Student: What is the target, and where does the binder sit on it?

Tutor: It is the THUMP domain of a probable tRNA sulfurtransferase from Geobacillus thermodenitrificans. The site is the edge of a β-sheet, with a neighbouring helix and loop. A 72-residue minibinder pairs its fourth strand with that edge.

Student: Here is the target sequence: EPIIDKLKTVFGIHSFSLAMKCENDLAAIKETALAAVRQLPYKGKTFKVSARRVDKQFPYRSDELNHEVGAHILRQTEDLTVNVRQPDIDVRIEVRQDGTYVTCHD

And here is the starting binder: QNFEEEVGNVRLIVRGNDDIIIYFLEDDGSEDIVGVRAFDPVLTARVIARAMANFPGVGSATITVAPDDDHD

How are the variants judged?

Tutor: Each trial makes replacements in the best binder so far, called the reference, and is compared with it. Every structure and every gain, loss or tie is a computed estimate rather than a measurement.

Student: For I22Y/Y23Q, which way does binding move?

Tutor: Sharply downward, in the prediction. Both positions lie in the binder's third strand, where I22 rests against target L7 and Y23 grazes target K21 and Y101. The variant has no reliable placement. Tyrosine may fit poorly against that leucine, but neither replacement is tested alone.

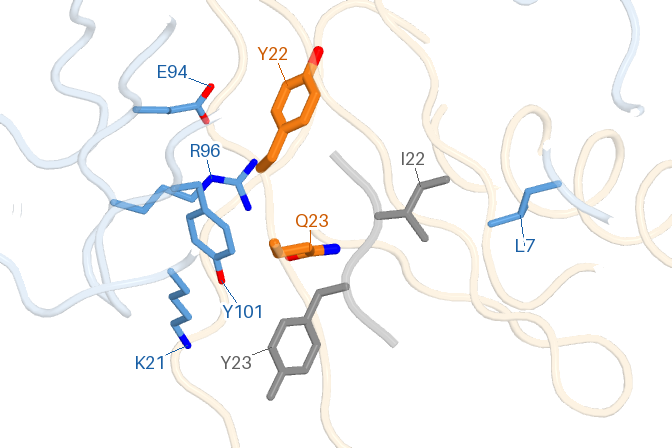
I22Y/Y23Q is laid onto the reference pose near target L7, K21 and Y101, with old side chains gray, new ones orange and target residues blue. Here and below, any dashes link polar atoms that lie close in one sampled model; the text follows the consensus of the predictions, so the two can differ.

Student: Would A38I/F39M be a gain or a loss?

Tutor: A large predicted loss. In this binder loop, A38 lightly meets target G12, I13 and H14, while F39 makes a backbone hydrogen bond with G12 and leans on H14. The variant finds no convincing position, perhaps because branched isoleucine crowds the closely approaching backbones.

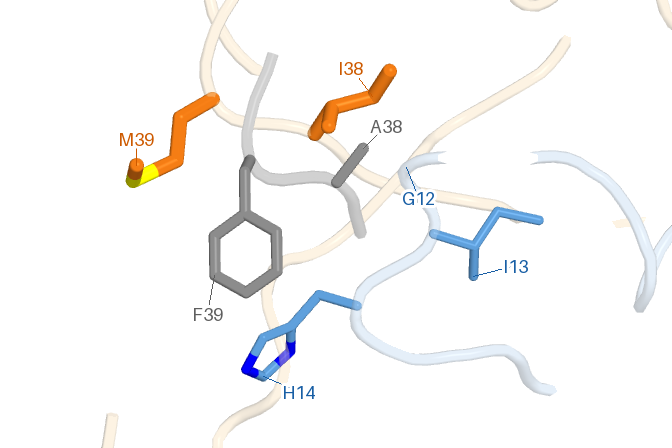
A38I/F39M is overlaid on the reference pose beside target G12, I13 and H14.

Student: Does D18T/A38E make the association less stable?

Tutor: Yes, far less stable as modelled, with no dependable arrangement. Threonine removes the charge that lets D18, in the binder's third strand, form salt bridges with target R52 and R92. Glutamate adds bulk and charge beside the target loop. Either could be responsible.

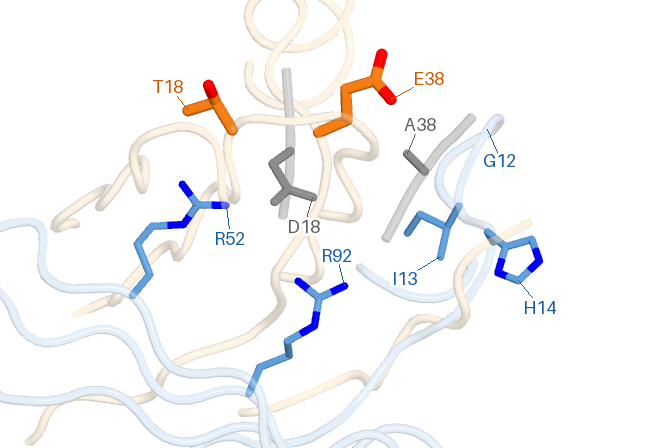
D18T/A38E is overlaid on the reference pose near target G12, H14, R52 and R92.

Student: Is I33W a stronger binder than the reference?

Tutor: No, it is predicted to be equivalent, so I33 stays. Either residue at this fourth-strand position keeps the backbone hydrogen bond to target A19 and lies against A19, K21 and Y101. There seems to be room for a larger hydrophobic group, but no reward.

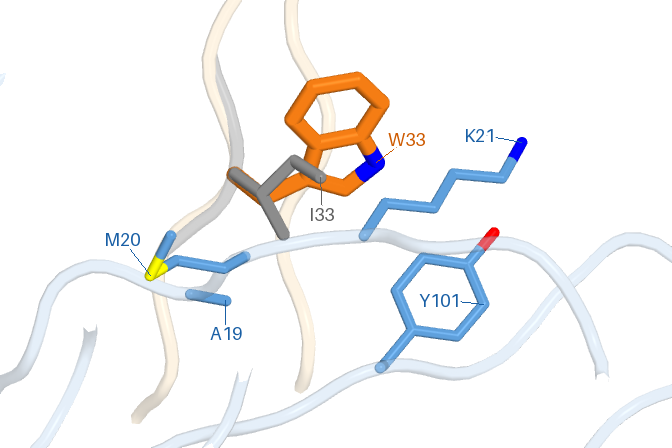
I33W is shown with target A19, K21 and Y101.

Student: Does I21R/I33Q gain or lose affinity?

Tutor: It is expected to lose a great deal. Binder I21 and I33, on adjacent strands, both cover target Y101. Exchanging them for a charged and a polar side chain plausibly dismantles that hydrophobic patch, although the variant's placement is too uncertain to show it.

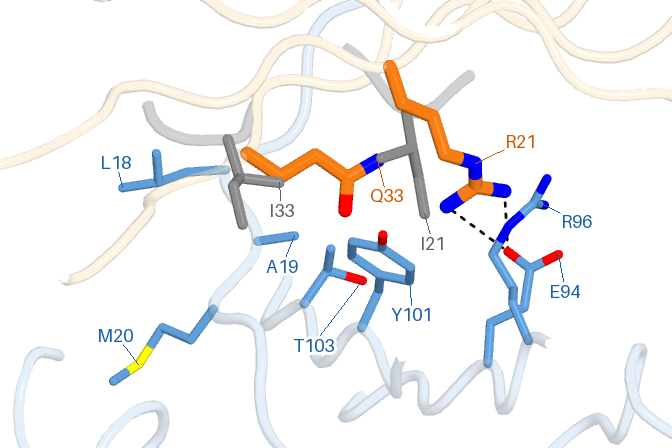
I21R/I33Q is shown near target A19, E94, R96 and Y101.

Student: In which direction does Y23F/P67Y shift binding?

Tutor: Predicted binding deteriorates. Binder F23 settles against target Y101, which Y23 only brushes. In a binder loop, Y67 keeps the backbone hydrogen bond to target R52 but loses proline's packing there. That loss, or the loss of proline's rigidity, may outweigh the aromatic contact.

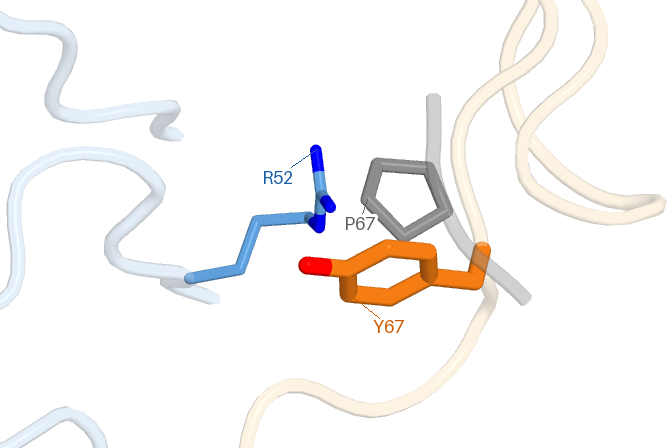
P67Y is shown beside target R52.

Student: Would I33Q/A38M help or hurt?

Tutor: It is computed to hurt badly, leaving no trustworthy bound structure. Glutamine puts a polar group where binder I33 covers target A19, K21 and Y101, and methionine lengthens binder residue 38 beside the target loop. This trial cannot separate their effects.

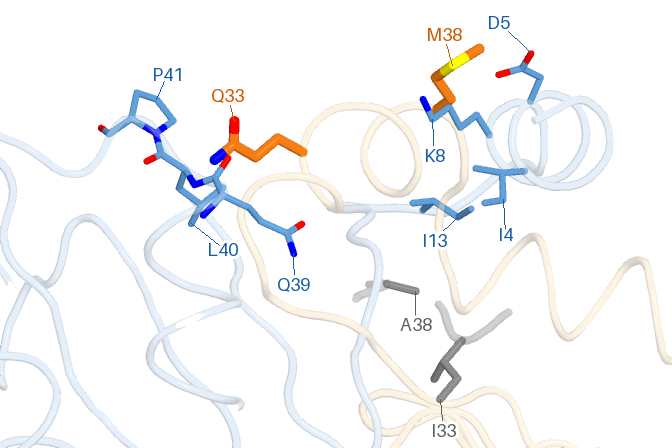
I33Q/A38M is overlaid on the reference pose, with target I4, K8, I13 and L40 among the residues drawn.

Student: Does D19T/G35L destabilize the association?

Tutor: Yes, the modelled association is less stable. In the binder's fourth strand, L35 keeps the backbone bond to target S17 and adds packing against A19 and T103. However, third-strand T19 has no lasting partner, and the salt bridges from binder D19 and D18 to target R92 disappear. Here the new packing apparently fails to cover the cost.

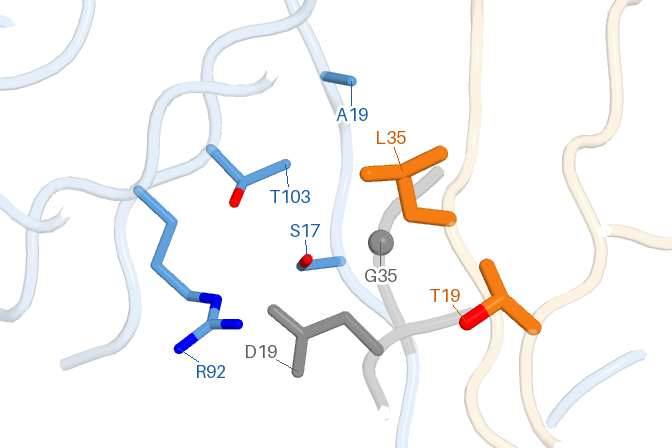
D19T/G35L is shown with target S17, A19, R92 and T103.

Student: Is A38M alone stronger than the reference?

Tutor: No, it is predicted to be far weaker, and cannot be placed reliably. Binder A38 only skims target G12, I13 and H14, yet this replacement alone is enough for a large loss. Every variant so far that enlarges it fares badly, suggesting that there is little room here.

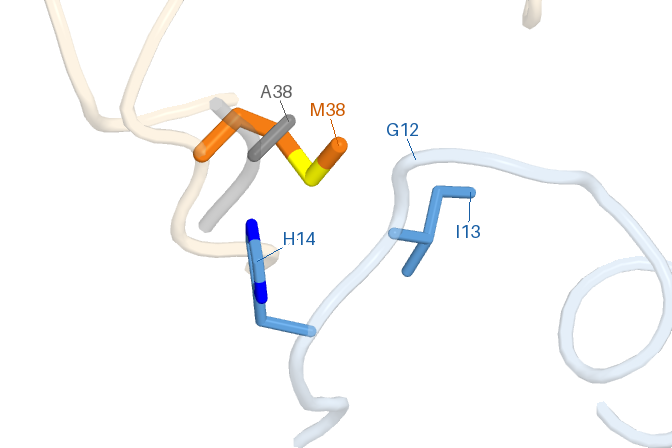
A38M is shown beside target G12, I13 and H14.

Student: Does affinity rise or fall with V36F/R37K?

Tutor: Computed affinity falls steeply. In the binder's fourth strand, V36 nestles against target I13 and F16. Binder R37 pairs its backbone with target H14 and S15, lies against H105 and forms a salt bridge with D90. No clear bound arrangement survives. Lysine preserves the charge, so crowding by phenylalanine is plausible, but unproven.

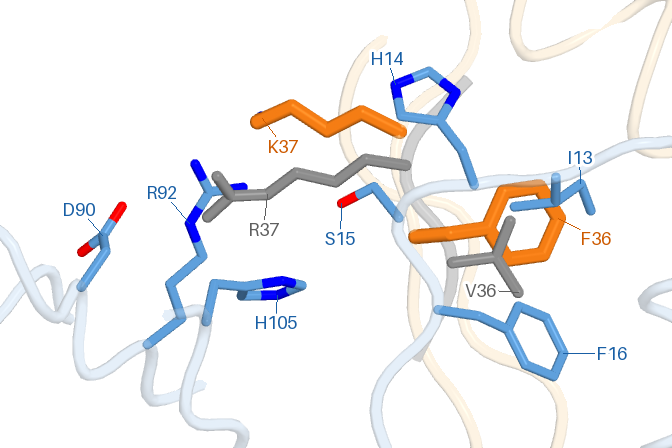
V36F/R37K is shown with target I13, F16, D90 and H105.

Student: Which way does binding go with R37S/P67D?

Tutor: Neither way, in the prediction, so the starting binder remains the reference. Binder S37 gives up arginine's contacts with target D90 and H105 but retains the backbone bonds to H14 and S15. Binder D67 likewise retains its backbone bond to target R52. The backbone may matter most here, though a new salt bridge from binder D19 to target R52 could be compensating.

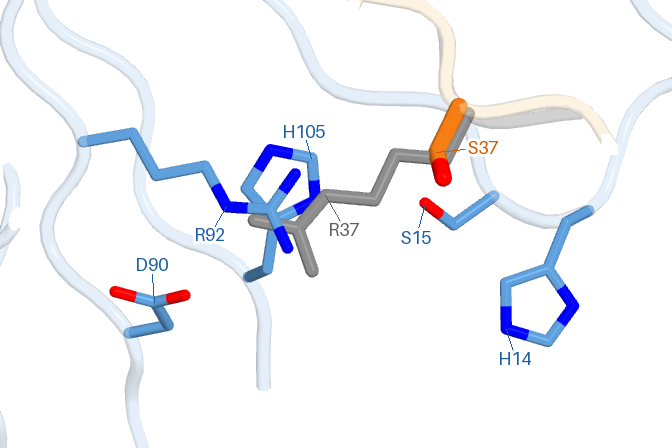
R37S is shown with target H14, S15, D90 and H105.

Student: Would V47R be a gain or a loss?

Tutor: A predicted gain, and it becomes the reference. On the binder's helix, V47 touches target V10, whereas R47 lies along target F11 and hydrogen-bonds to its backbone. Arginine's long stem and hydrogen-donating tip seem well suited to this loop. Nearby, binder T44 gains packing with target G12 and I13, and binder I48 with target L7.

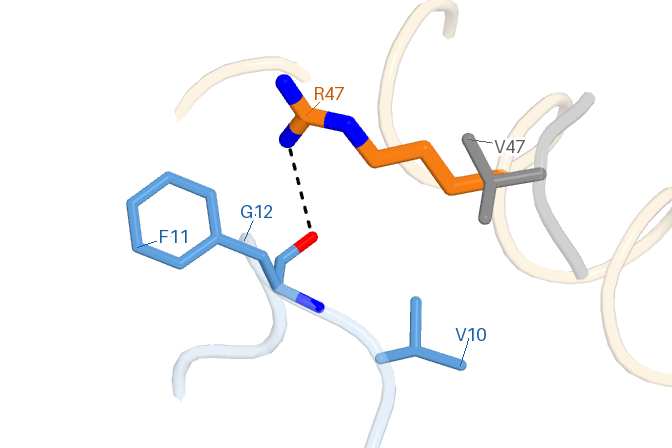
V47R is shown beside target V10, F11 and G12.

Student: Does D19L/D69P make the complex less stable?

Tutor: Yes, much less stable by computation. Binder L19 trades the salt bridge with target R92 for packing against T103 and H105, while P69 in the binder's tail presses on target R52, which D69 hardly reaches. Binder I33 also loses its backbone bond to target A19, so the added packing may come at the expense of strand pairing.

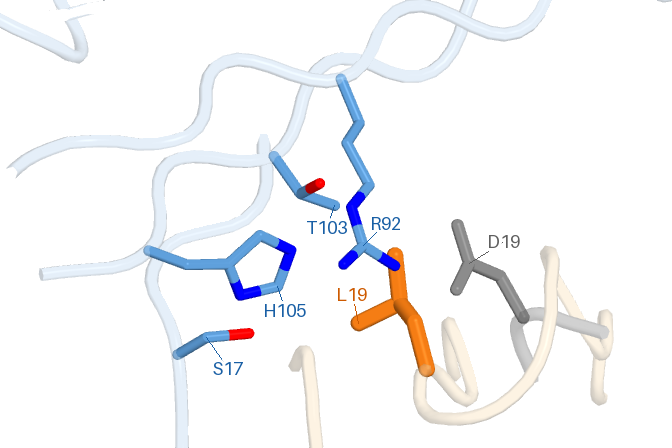
D19L is shown with target S17, R92, T103 and H105.

Student: Does F24W/P56V bind more strongly than the reference?

Tutor: No, its predicted binding is far weaker. In the binder's third strand, W24 reaches target I4 as well as phenylalanine's partner I3, while loop residue V56 loses proline's faint touch on I3. Binder E26 and V58 also leave target I3, and binder P67 loses its bond to target R52. A bulkier ring or a looser loop could be disturbing the fit.

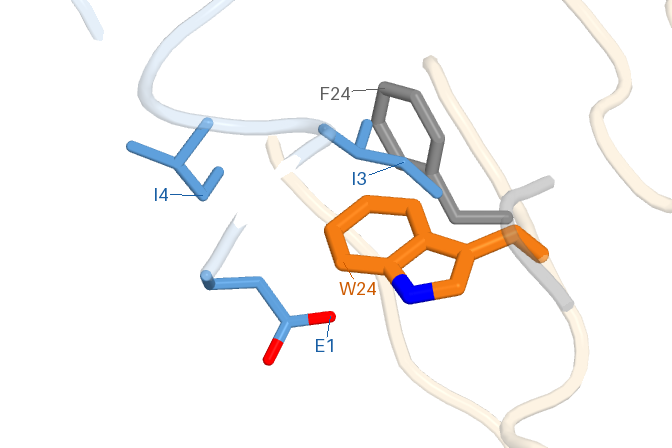
F24W is shown beside target E1, I3 and I4.

Student: Does Y23R/E26Y gain or lose affinity?

Tutor: It gains predicted affinity, and both third-strand replacements join V47R in the reference. Binder Y23 has no lasting contact by now, but R23 forms a salt bridge with target D98 and a hydrogen bond to Y101, despite the nearby positive K21. Binder Y26 still covers target I3 while removing a negative charge near target E1. Better charge matching at either position could explain the result.

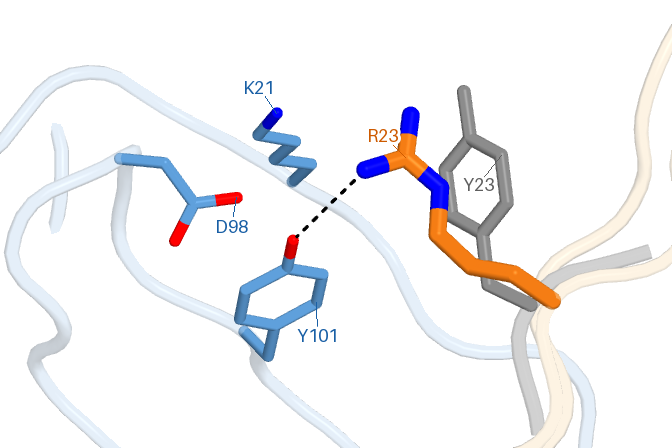
Y23R is shown with target K21, D98 and Y101.

Student: For R47E/D72Y, what is the direction of any change?

Tutor: Downward: modelled binding deteriorates. Binder E47 loses arginine's hold on target F11 and merely grazes V10; glutamate's side chain cannot donate the same hydrogen bond. At the binder's end, Y72 loses aspartate's salt bridges with target R53 and K56 and its hydrogen bond to S62. Both losses may contribute.

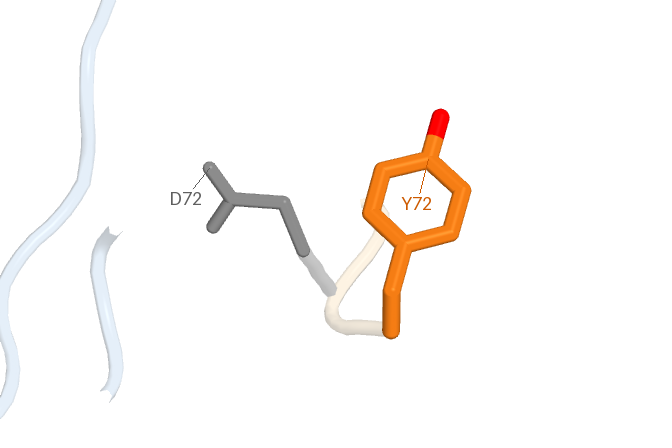
D72Y is shown with the old binder laid onto the new pose and no target residue close enough to draw.

Student: Would P67W count as a gain or a loss?

Tutor: A loss, as computed. Binder W67 keeps the backbone bond to target R52 and adds packing with V54, so the contacts do not explain it. Proline may help to hold this loop in shape, although the earlier variant containing P67D does without it.

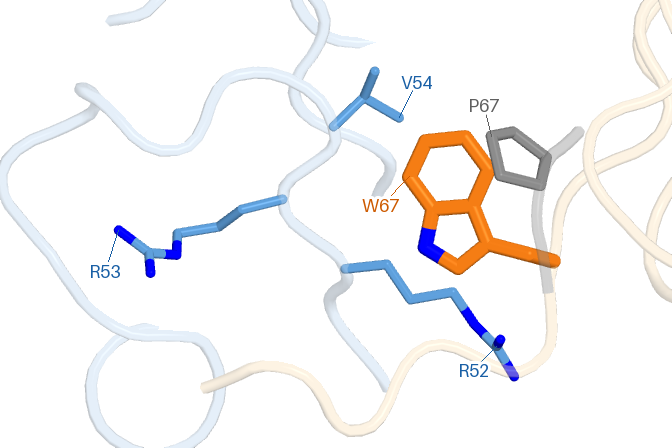
P67W is shown beside target R52, R53 and V54.

Student: On the present reference, does D19T/G35L make the association less stable?

Tutor: No, it is predicted to become far more stable, and both replacements are carried forward. Binder L35 keeps the backbone bond to target S17 and lies against Y101 and T103, where glycine offers no side chain. Binder T19 gives up the salt bridge with target R92 but now hydrogen-bonds to and rests against R96.

The same pair is a loss on the starting binder, where T19 finds no partner. The intervening V47R and Y23R/E26Y may seat the binder so that these side chains meet different neighbours.

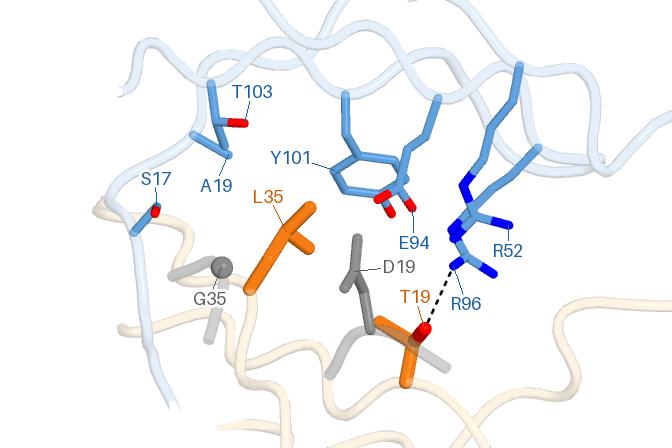
D19T/G35L is shown with target S17, R96, Y101 and T103.

Student: Is T44V a stronger binder than the reference?

Tutor: No, the two are equivalent in the prediction, so T44 stays. Threonine and valine have similar shapes, and from the binder's helix both sit against target G12 and I13. The hydroxyl appears to add little.

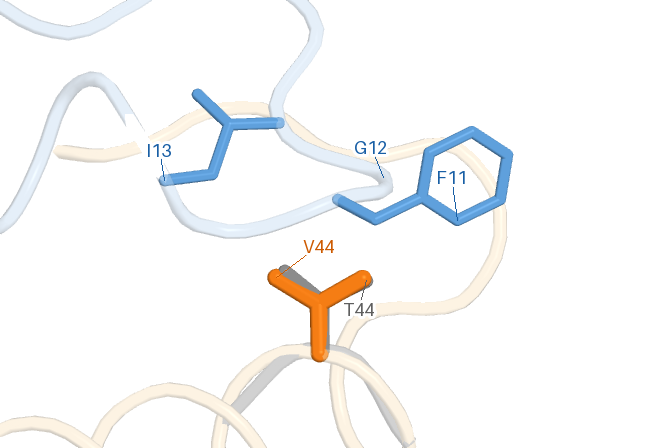
T44V is shown beside target F11, G12 and I13.

Student: Which design is best overall?

Tutor: The one carrying D19T/Y23R/E26Y/G35L/V47R. It is predicted to bind far better than the start, with a confidently modelled interface. Its sequence is: QNFEEEVGNVRLIVRGNDTIIIRFLYDDGSEDIVLVRAFDPVLTARRIARAMANFPGVGSATITVAPDDDHD

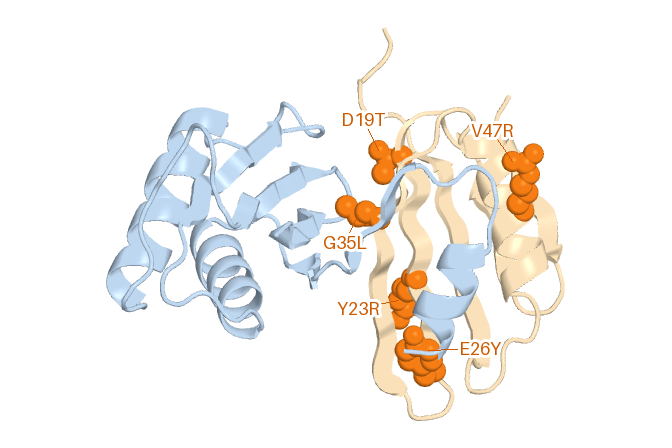
The whole final complex is shown with the target pale blue, the binder pale orange and the side chains that differ from the start as orange spheres.

Student: What does this target want from a binder?

Tutor: The predictions favor a strand whose positions 33, 35 and 37 pair through the backbone with target A19, S17, S15 and H14, flanked by hydrophobic side chains. On one face, binder I21, I33 and L35 cover target Y101. On the other, binder V34 and V36 meet target F16, while binder F24, I48, M52 and F55 cover the target helix around I3 and L7.

At the rim, they favor arginine at binder position 47, reaching the backbone of target F11. Binder T19 beside target R96 is favored together with L35, but only in the later background. Binder R23 and Y26 help as a pair, though neither keeps a steady contact in the final model. Binder positions 33 and 44 tolerate tryptophan and valine, respectively.

They also favor keeping binder position 38 small and avoiding large aromatics at 67. With less certainty, because the replacements come in pairs, they disfavor polar side chains at binder positions 21 and 33, extra bulk at 22, 24 and 36, and new packing that costs backbone pairing.